The target is a DUF4180 domain-containing protein from Phenylobacterium, and the sequence here may cover just one domain of it.

Target sequence: MSRRPTILSGVPVLVLADLPGRGDATDIVGAALEVGARWIALGADRLPGGFLDLSTGVAGEIAQKCVNYGVGLAVLGDLSAAAERLAPLRDWMRESNRGRHVWFLADEAELAVQLASKAEG

The binder is a 119-residue nanobody, numbered sequentially along its chain rather than by an antibody scheme.

Starting binder: EVQLVESGGGVVQPGGSLRLSCAASGSIFNIKAMAWYRQAPGKQRELVALILSNGTTRSADSVKGRFTISRVNAKDTVYLQMNSLRPEDTALYYCYMDDRRGGRLIDYWGQGTLVTVSS

Modelled complex:
């Protein structure tokens, strides 16, 4: 079953309802590659287990594959409670949002704005 | 352990063709992806083409229509057919493999094969 990406601010984005395959980093990033998307949008409530605990390496592995394969990941939803409790996660979310590969945003509307602003140049 | 050995690099005139190959050997478990990257002097390494285990391919915009990645599953070998070569394609070309071992993904890199495009 193939999906067509949604175009947000001229950028093809695959909006994932569920984690593909086994949910590992290459399955997630590969889903975008399969449909020609440059970005993946994934709900914060659907993150792979261990993602929010940086010591598991789950988030780092996903970020590395995003860099390696040239695909961005947008985590959409409210993580403010987790970020308040987990200083390493909060710091990483802030640094990631300054970059080009992994973003933590409220929703698709915010993603569209972020894609438009980073595409200026 | 896993080893990636590239071959097929060389010197070719603009407009020419080369075929790179990469043989993977060792204790391979579950290949998730294989790819070719390239790095020109003074530049950052960039993805050239990628093939997923299900056969899906993606190529960089700069090489679309000219380069084709393919894989022979029985031999764990990946190829890069490079046509209509240009001087800007001159680079060291690296083979890459993403292998799933247990709950982790392990990246393997070859040593590279040099492609020079000049008249």
């Amino acid at each position: 079953m193939s999906r067509r990406p949604t175009i947000l601010s001229g950028v093809p984005v695959l909006v994932l309802a569920d984690l593909p395959g086994r949910g590992d980093a290459t399955d997630i990033v590969g889903a975008a590659l399969e449909v020609g998307a440059r970005w993946i949008a994934l709900g914060a409530d659907r993150l792979p287990g261990g993602f929010l605990d940086l010591s598991t390496g789950v988030a780092g592995e996903i970020a590395q594959k995003c860099v390696n394969y040239g695909v961005g990941l947008a985590v959409l939803g409210d993580l403010s409670a987790a970020a308040e409790r987990l200083a390493p996660l909060r710091d990483w979310m802030r640094e990631s949002n300054r970059g080009r590969h992994v973003w933590f945003l409220a929703d698709e509307a915010e993603l569209a704005v972020q894609l438009a602003s980073k595409a200026e140049g | 352990e896993v080893q990636l050995v590239e071959s097929g690099g060389g010197v070719v005139q603009p407009g020419g063709s080369l075929r790179l190959s990469c043989a993977a050997s060792g204790s391979i478990f579950n290949i998730k992806a294989m790819a070719w990257y390239r790095q020109a002097p003074g530049k950052q390494r960039e993805l050239v083409a990628l093939i997923l285990s299900n056969g899906t391919t993606r190529s960089a915009d700069s090489v679309k229509g000219r380069f084709t990645i393919s894989r022979v599953n029985a031999k764990d070998t990946v190829y890069l057919q490079m046509n209509s070569l240009r001087p800007e394609d001159t680079a060291l070309y690296y083979c890459y493999m993403d292998d799933r071992r247990g709950g982790r993904l392990i990246d393997y890199w070859g040593q590279g094969t040099l492609v020079t495009v000049s008249s």

The site on the target is largely helical. One stretch runs from acidic D24 and D27 past L33 and E34 to a loop holding R38, and another carries E61, K65, N68 and Y69.

All structures here are computed, and their effects on binding are predicted, not measured. Each round edits the template, meaning the best design so far.

## Round 1: position 96

Problem: Changing Y to T at position 96, in CDR3, would impair recognition of the target. True?

Solution: True, predicted recognition falls sharply. The binder's Y96 hydrogen-bonds to target K65 and Y69 and lies against the Y69 ring. Threonine keeps a hydroxyl but makes no lasting contact, probably because it is too short. The starting design remains the template.

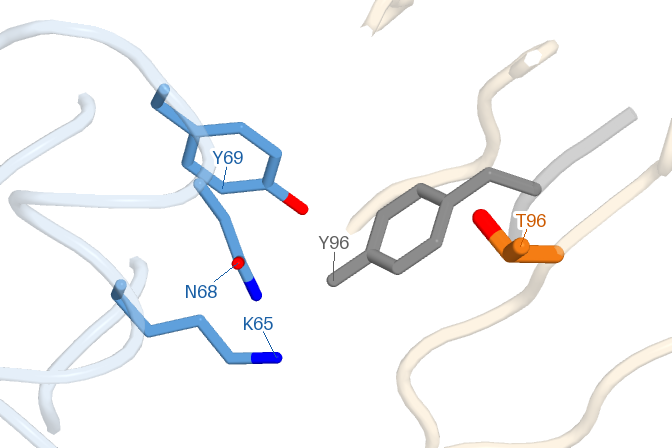
Y to T at position 96 near target K65, N68 and Y69, with the old side chain gray, the new one orange and target residues blue. Throughout, dashed lines are the polar contacts of just the one model drawn; a bond that most other predictions lack is treated as absent in the text.

## Round 2: position 32

Problem: What is the expected effect on binding of K to Y at position 32, in CDR1?

Solution: It is expected to diminish binding. The binder's K32 forms salt bridges with target D24 and D27. Tyrosine instead hydrogen-bonds to the backbone of target T26 and touches Y69, which apparently does not make up for losing a positive charge beside an acidic patch. The lysine stays.

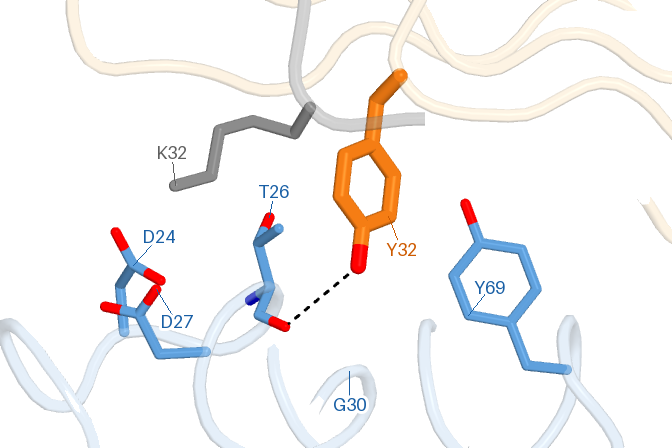
K to Y at position 32, with target D24, T26, D27 and Y69.

## Round 3: position 105

Problem: Does L to I at position 105, in CDR3, make the binder–target association less stable?

Solution: Yes, it is predicted to be far less stable. The binder's L105 rests against target D24, A25, T26, E61 and K65. Isoleucine branches closer to the backbone, which may fit poorly here, but the variant has no reliable modelled pose to confirm that. The template is unchanged.

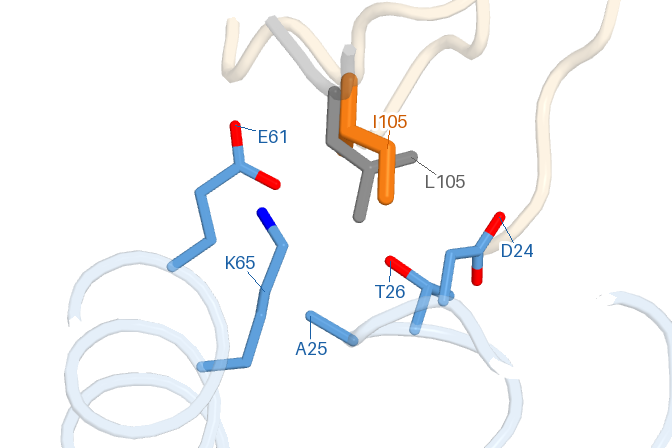
L to I at position 105, with target D24, T26, E61 and K65.

## Round 4: positions 30 and 32

Problem: If the binder carried N to S at position 30 and K to L at position 32, both in CDR1, would its binding get stronger?

Solution: No, predicted binding weakens greatly, and the binder's placement becomes uncertain. Its N30 has no steady hold on the target, whereas K32 pairs with target D24 and D27, as leucine cannot. The lost charge is the likelier cause, though the edits are not tested apart. Neither is kept.

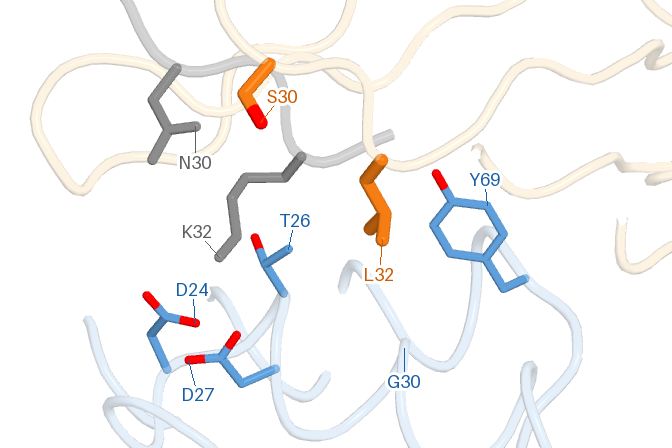
N to S at position 30 and K to L at position 32, with target D24, T26 and D27.

## Round 5: position 52

Problem: Changing L to F at position 52, in CDR2, would impair recognition of the target. True?

Solution: True, and the predicted loss is large. The binder's L52 fits against target G30 and L33. Phenylalanine also reaches target T26 and Y69, but binder N54 loses its hydrogen bond to target E34. The bulkier ring may be nudging the loop out of place. Leucine stays.

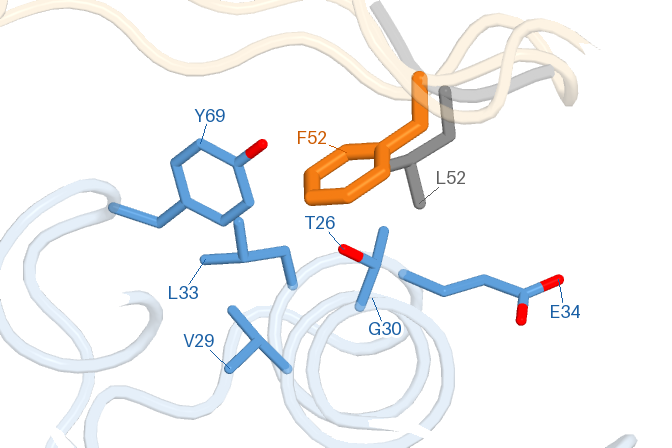
L to F at position 52, with target T26, G30, L33, E34 and Y69.

## Round 6: positions 50 and 98

Problem: What should we expect from L to V at position 50, in CDR2, together with D to E at position 98, in CDR3?

Solution: The pair is expected to enhance binding. Glutamate keeps the aspartate's hydrogen bonds to target T26 and Y69 and its salt bridge to K65, and the longer side chain now packs against T26 and K65 too. Valine still touches target Y69 but lets go of L33, which binder T56 picks up. Extra reach at 98 and less bulk at 50 could each help, so the credit cannot be divided. Both edits enter the template.

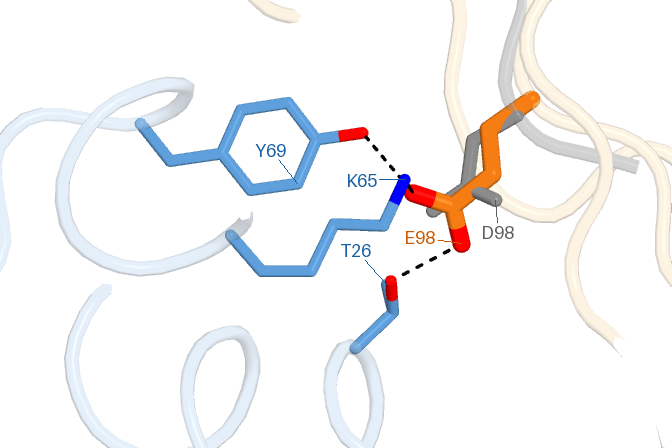
D to E at position 98, with target T26, K65 and Y69.

## Round 7: position 105

Problem: Does L to A at position 105 make the association less stable?

Solution: No, it is predicted to become more stable. Leucine lies against target D24, E61 and K65, while alanine only grazes the latter two. Meanwhile binder R100 gains a salt bridge to target E61 and no longer sits close to the similarly charged target R22. The smaller side chain plausibly gives the arginine room to find a better partner. A105 joins V50 and E98 in the template.

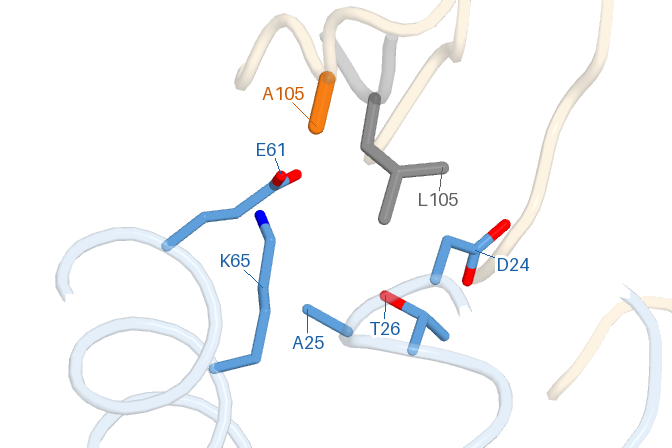
L to A at position 105, with target D24, E61 and K65.

## Round 8: positions 33 and 54

Problem: With A to G at position 33, in CDR1, and N to Y at position 54, in CDR2, would binding get stronger?

Solution: No, it would be much weaker in the model. Glycine lacks the methyl group that binder A33 sets against target Y69, and tyrosine finds no replacement for the hydrogen bond from binder N54 to target E34. Binder E98 also loses its salt bridge to target K65. Either edit could be responsible, and both are dropped.

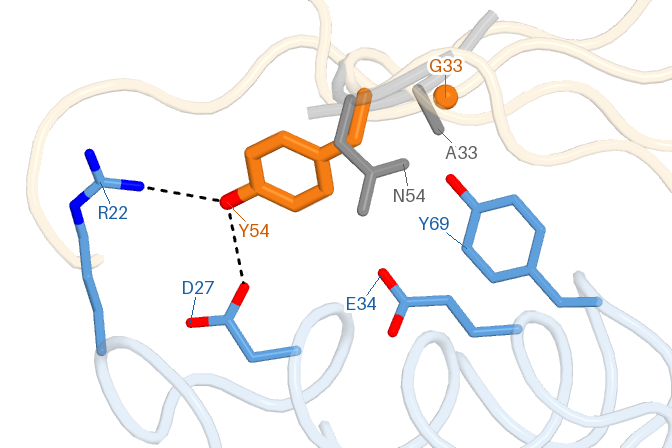
A to G at position 33 and N to Y at position 54, with target E34 and Y69.

## Round 9: positions 56 and 98

Problem: Combining T to E at position 56, in CDR2, with E to Y at position 98 would impair recognition. True?

Solution: True, predicted recognition is far poorer, with no dependable pose. The binder's T56 touches target L33 and E34, so glutamate there could be repelled by E34. Tyrosine at 98 removes the charge that pairs with target K65. Both explanations are plausible, and the template stands.

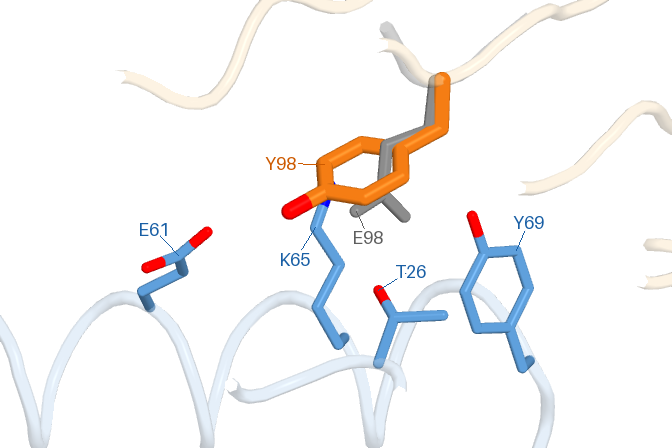
E to Y at position 98, with the variant laid onto the template's pose beside target T26, E61, K65 and Y69.

## Round 10: position 58

Problem: In short, what is R to L at position 58, in CDR2, expected to do?

Solution: It is expected to diminish binding substantially. The binder's R58 leans on target L33 and hydrogen-bonds to the backbone of target A32 and A37. Leucine keeps the L33 contact but has no side-chain donors, suggesting that arginine's polar tip is what matters. R58 is retained.

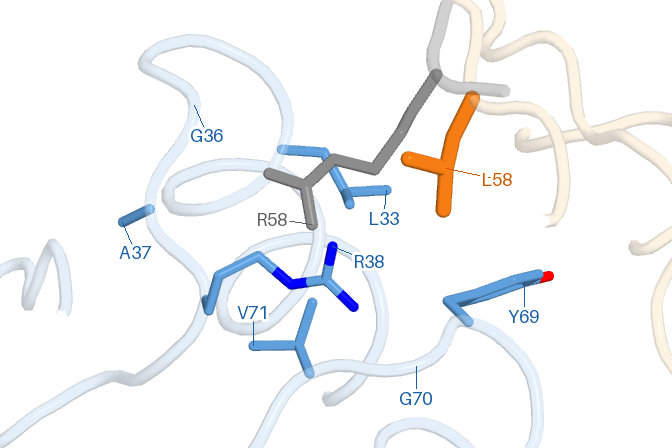
R to L at position 58, with target L33, G36, A37 and R38.

## Round 11: position 56

Problem: Does T to N at position 56 make the association less stable?

Solution: Yes, the modelled association is much less stable. Threonine touches both target L33 and E34, but asparagine keeps only E34, and nearby binder N54 loses its hydrogen bond to that glutamate. Threonine's methyl group probably suits the greasy L33 better than an amide does. The edit is set aside.

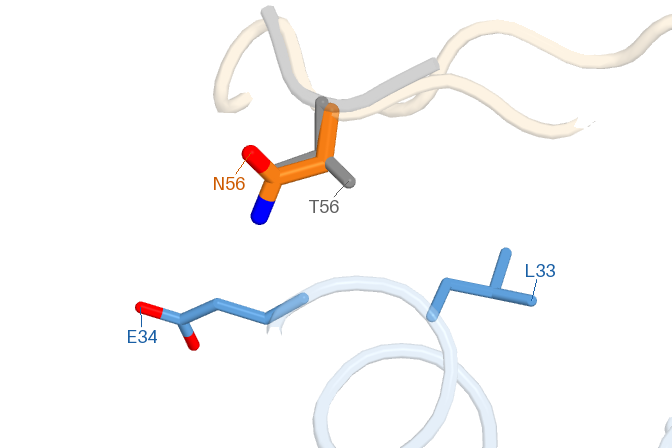
T to N at position 56, with target L33 and E34.

## Round 12: positions 50 and 56

Problem: If the binder carried V to I at position 50 and T to S at position 56, would it bind more strongly?

Solution: No, it is predicted to bind far more weakly. Serine lacks threonine's methyl group and loses target L33. Isoleucine reaches L33 while keeping target Y69, but binder Y96 loses a hydrogen bond to target N68. The serine result echoes round 11, although added bulk at 50 may contribute. Neither edit carries forward.

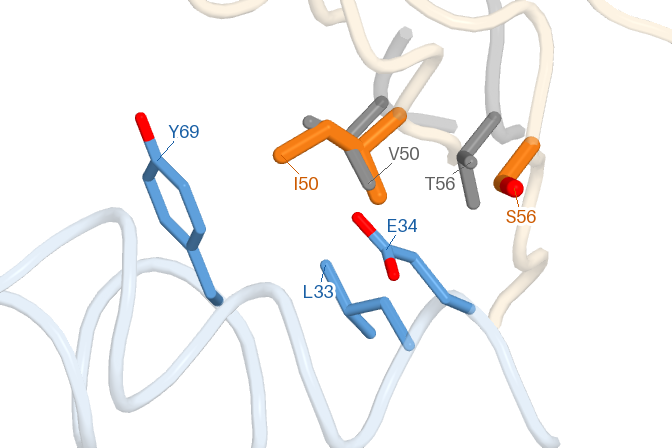
V to I at position 50 and T to S at position 56, with target L33, E34 and Y69.

## Round 13: positions 32 and 56

Problem: K to H at position 32 plus T to R at position 56 would impair recognition. True?

Solution: True, the prediction is much worse and offers no trustworthy pose. Histidine is shorter than lysine and mostly neutral, so it is probably a poor partner for target D24 and D27. Arginine might pair with target E34, but it may be too large for threonine's place beside target L33. Their separate effects are unknown, and the template stays.

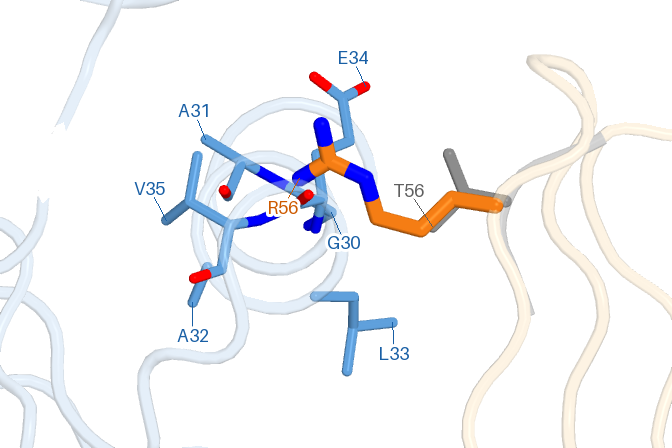
T to R at position 56, with the variant laid onto the template's pose beside target G30, L33 and E34.

## Round 14: position 33

Problem: What is the expected effect of A to S at position 33?

Solution: Binding is expected to drop steeply. The binder's A33 sits against target Y69, and an added hydroxyl may be unwelcome in that close, nonpolar contact. The model cannot place this variant with confidence, so the size of the drop is not really explained. Alanine remains.

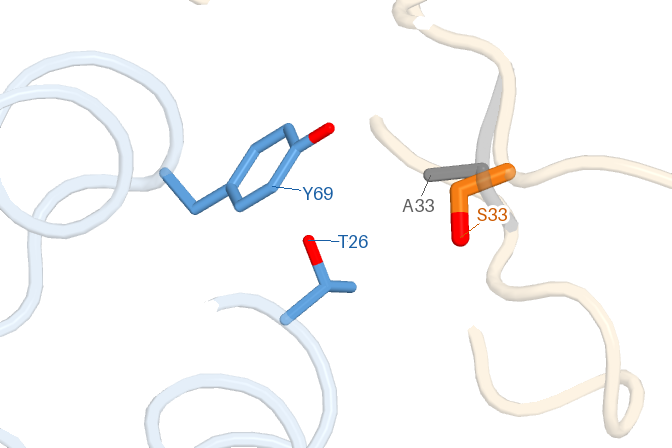
A to S at position 33, with the variant laid onto the template's pose beside target T26 and Y69.

## Round 15: positions 32 and 98

Problem: Do K to V at position 32 and E to M at position 98 together destabilize the association?

Solution: Yes, predicted stability falls a long way. The salt bridges from these positions to target D24, D27 and K65 vanish, and the binder adopts a different pose, with valine on target L33 and E34 and methionine on T26 and L33. The charges may help set the binder's orientation. Both edits are discarded.

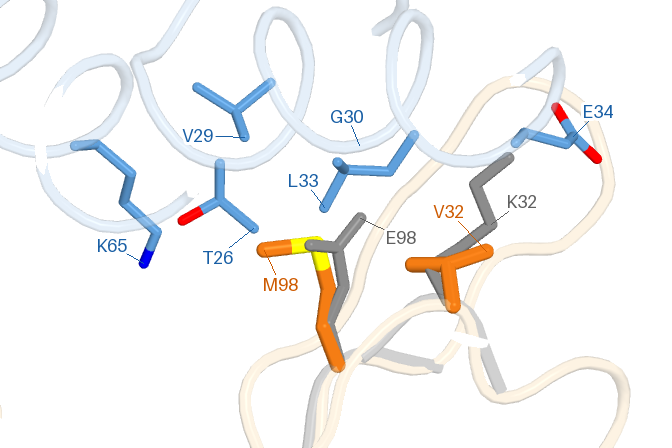
K to V at position 32 and E to M at position 98, with the old binder laid onto the new pose beside target T26, L33, E34 and K65.

## Round 16: positions 58 and 98

Problem: Would R to L at position 58, paired with E to D at position 98, strengthen binding?

Solution: No, predicted binding is far weaker, and no convincing pose emerges. Leucine cannot make arginine's hydrogen bonds to the target backbone, and it already causes a large loss alone in round 10. Aspartate keeps the charge that suits target K65 but has less reach, so this round says little about its own cost. The template holds.

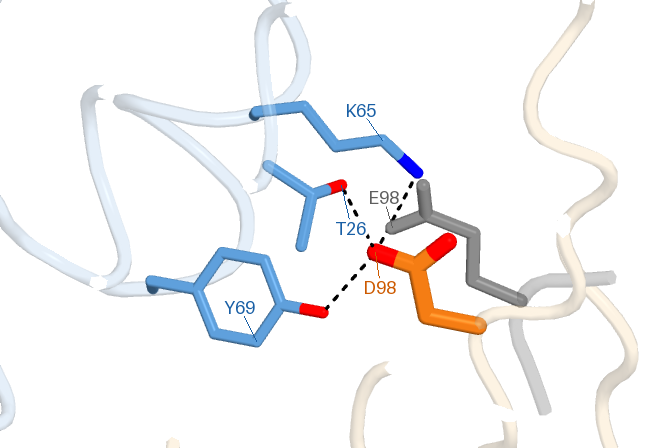
E to D at position 98, with target T26, K65 and Y69.

## Round 17: positions 50 and 105

Problem: V to L at position 50 along with A to E at position 105 would impair recognition. True?

Solution: True, modelled recognition suffers badly. Leucine regains contact with target L33. Glutamate hydrogen-bonds to target T26 but brings a negative charge close to target D24 and E61. Binder R100 loses its salt bridge to E61 and is again near target R22, reversing the shift in round 7. Repulsion and crowding at 105 are likely culprits, though position 50 may share the blame. Neither edit is adopted.

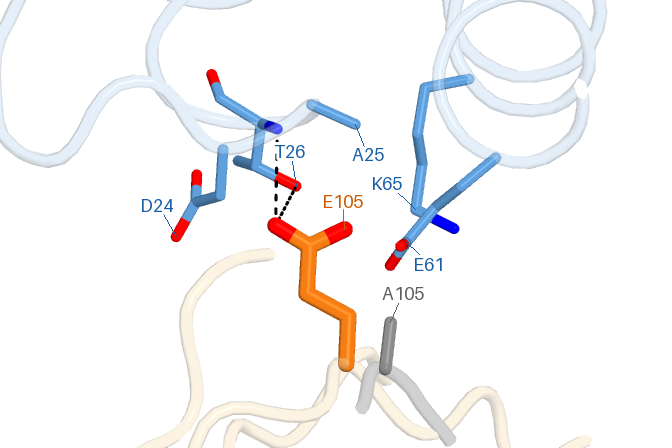
A to E at position 105, with target D24, T26, E61 and K65.

## Round 18: positions 32 and 98

Problem: What is expected from K to N at position 32 together with E to N at position 98?

Solution: Binding is expected to diminish greatly, and the pose is unresolved. Asparagine can hydrogen-bond, but it cannot reproduce the salt bridges from binder K32 to target D24 and D27, or from binder E98 to target K65. Polarity alone seems insufficient for this pair, so both charged residues stay.

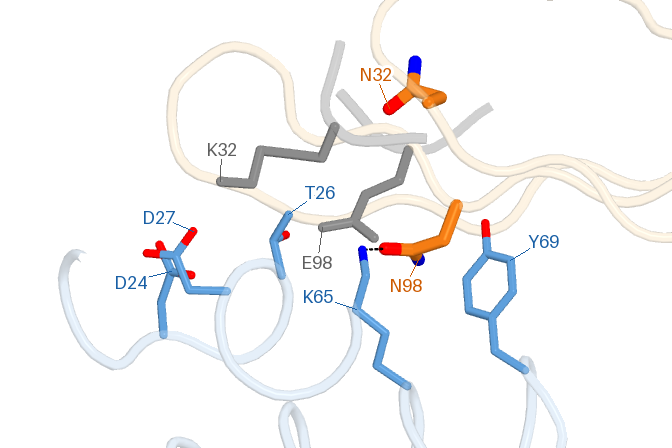
K to N at position 32 and E to N at position 98, with target D24, D27, K65 and Y69.

## Round 19: positions 58 and 100

Problem: Do R to Y at position 58 and R to W at position 100, in CDR3, make the association less stable?

Solution: Yes, by a wide margin in the prediction. Tyrosine touches target L33 but, like leucine, misses the backbone hydrogen bonds. Tryptophan gives up the salt bridges to target D24 and E61 and makes no steady contact of its own. Both losses probably matter, and both arginines are kept.

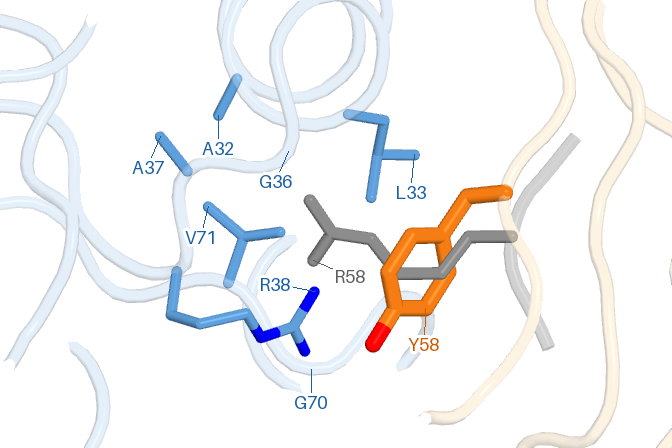
R to Y at position 58, with target A32, L33, A37 and R38.

## What this target wants

The best design is the template from round 7, carrying L to V at position 50, D to E at position 98 and L to A at position 105. Its predicted binding is far better than the starting design's, and its interface is modelled with confidence.

Final binder: EVQLVESGGGVVQPGGSLRLSCAASGSIFNIKAMAWYRQAPGKQRELVAVILSNGTTRSADSVKGRFTISRVNAKDTVYLQMNSLRPEDTALYYCYMEDRRGGRAIDYWGQGTLVTVSS

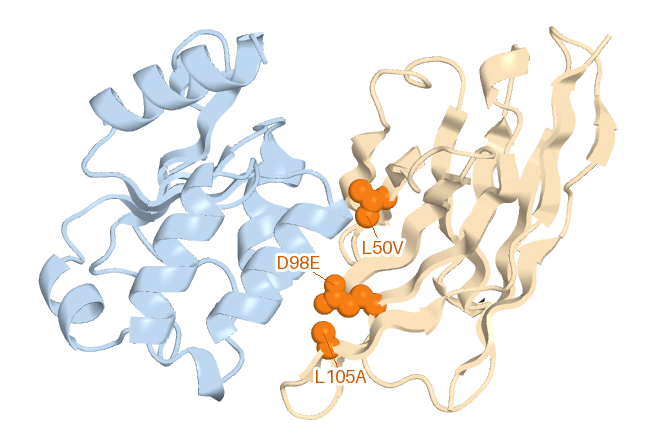
The whole final complex, with the target pale blue, the binder pale orange and the side chains that differ from the start as orange spheres.

The predictions favor matched charges. Binder K32 pairs with target D24 and D27, binder R100 with target D24 and E61, and binder E98 and D107 with target K65. A small alanine at binder position 105 appears to leave room for this network.

Around target Y69, they favor binder Y96, whose ring packs while its hydroxyl hydrogen-bonds, alongside compact, nonpolar A33 and V50. Framework residues L47 and Y37, never edited here, add contacts to target Y69 and N68 respectively. Along target G30 to A37, they favor binder L52 and T56 for packing, N54 for its hydrogen bond to target E34, and R58 for reaching the target backbone.

The predictions argue against neutralizing the binder's charged positions, adding bulk at 52, placing isoleucine or an acid at 105, and making even modest swaps at 33 or 56. Evidence for positions 50, 54, 98 and 100 comes only from paired edits, so those preferences are less certain.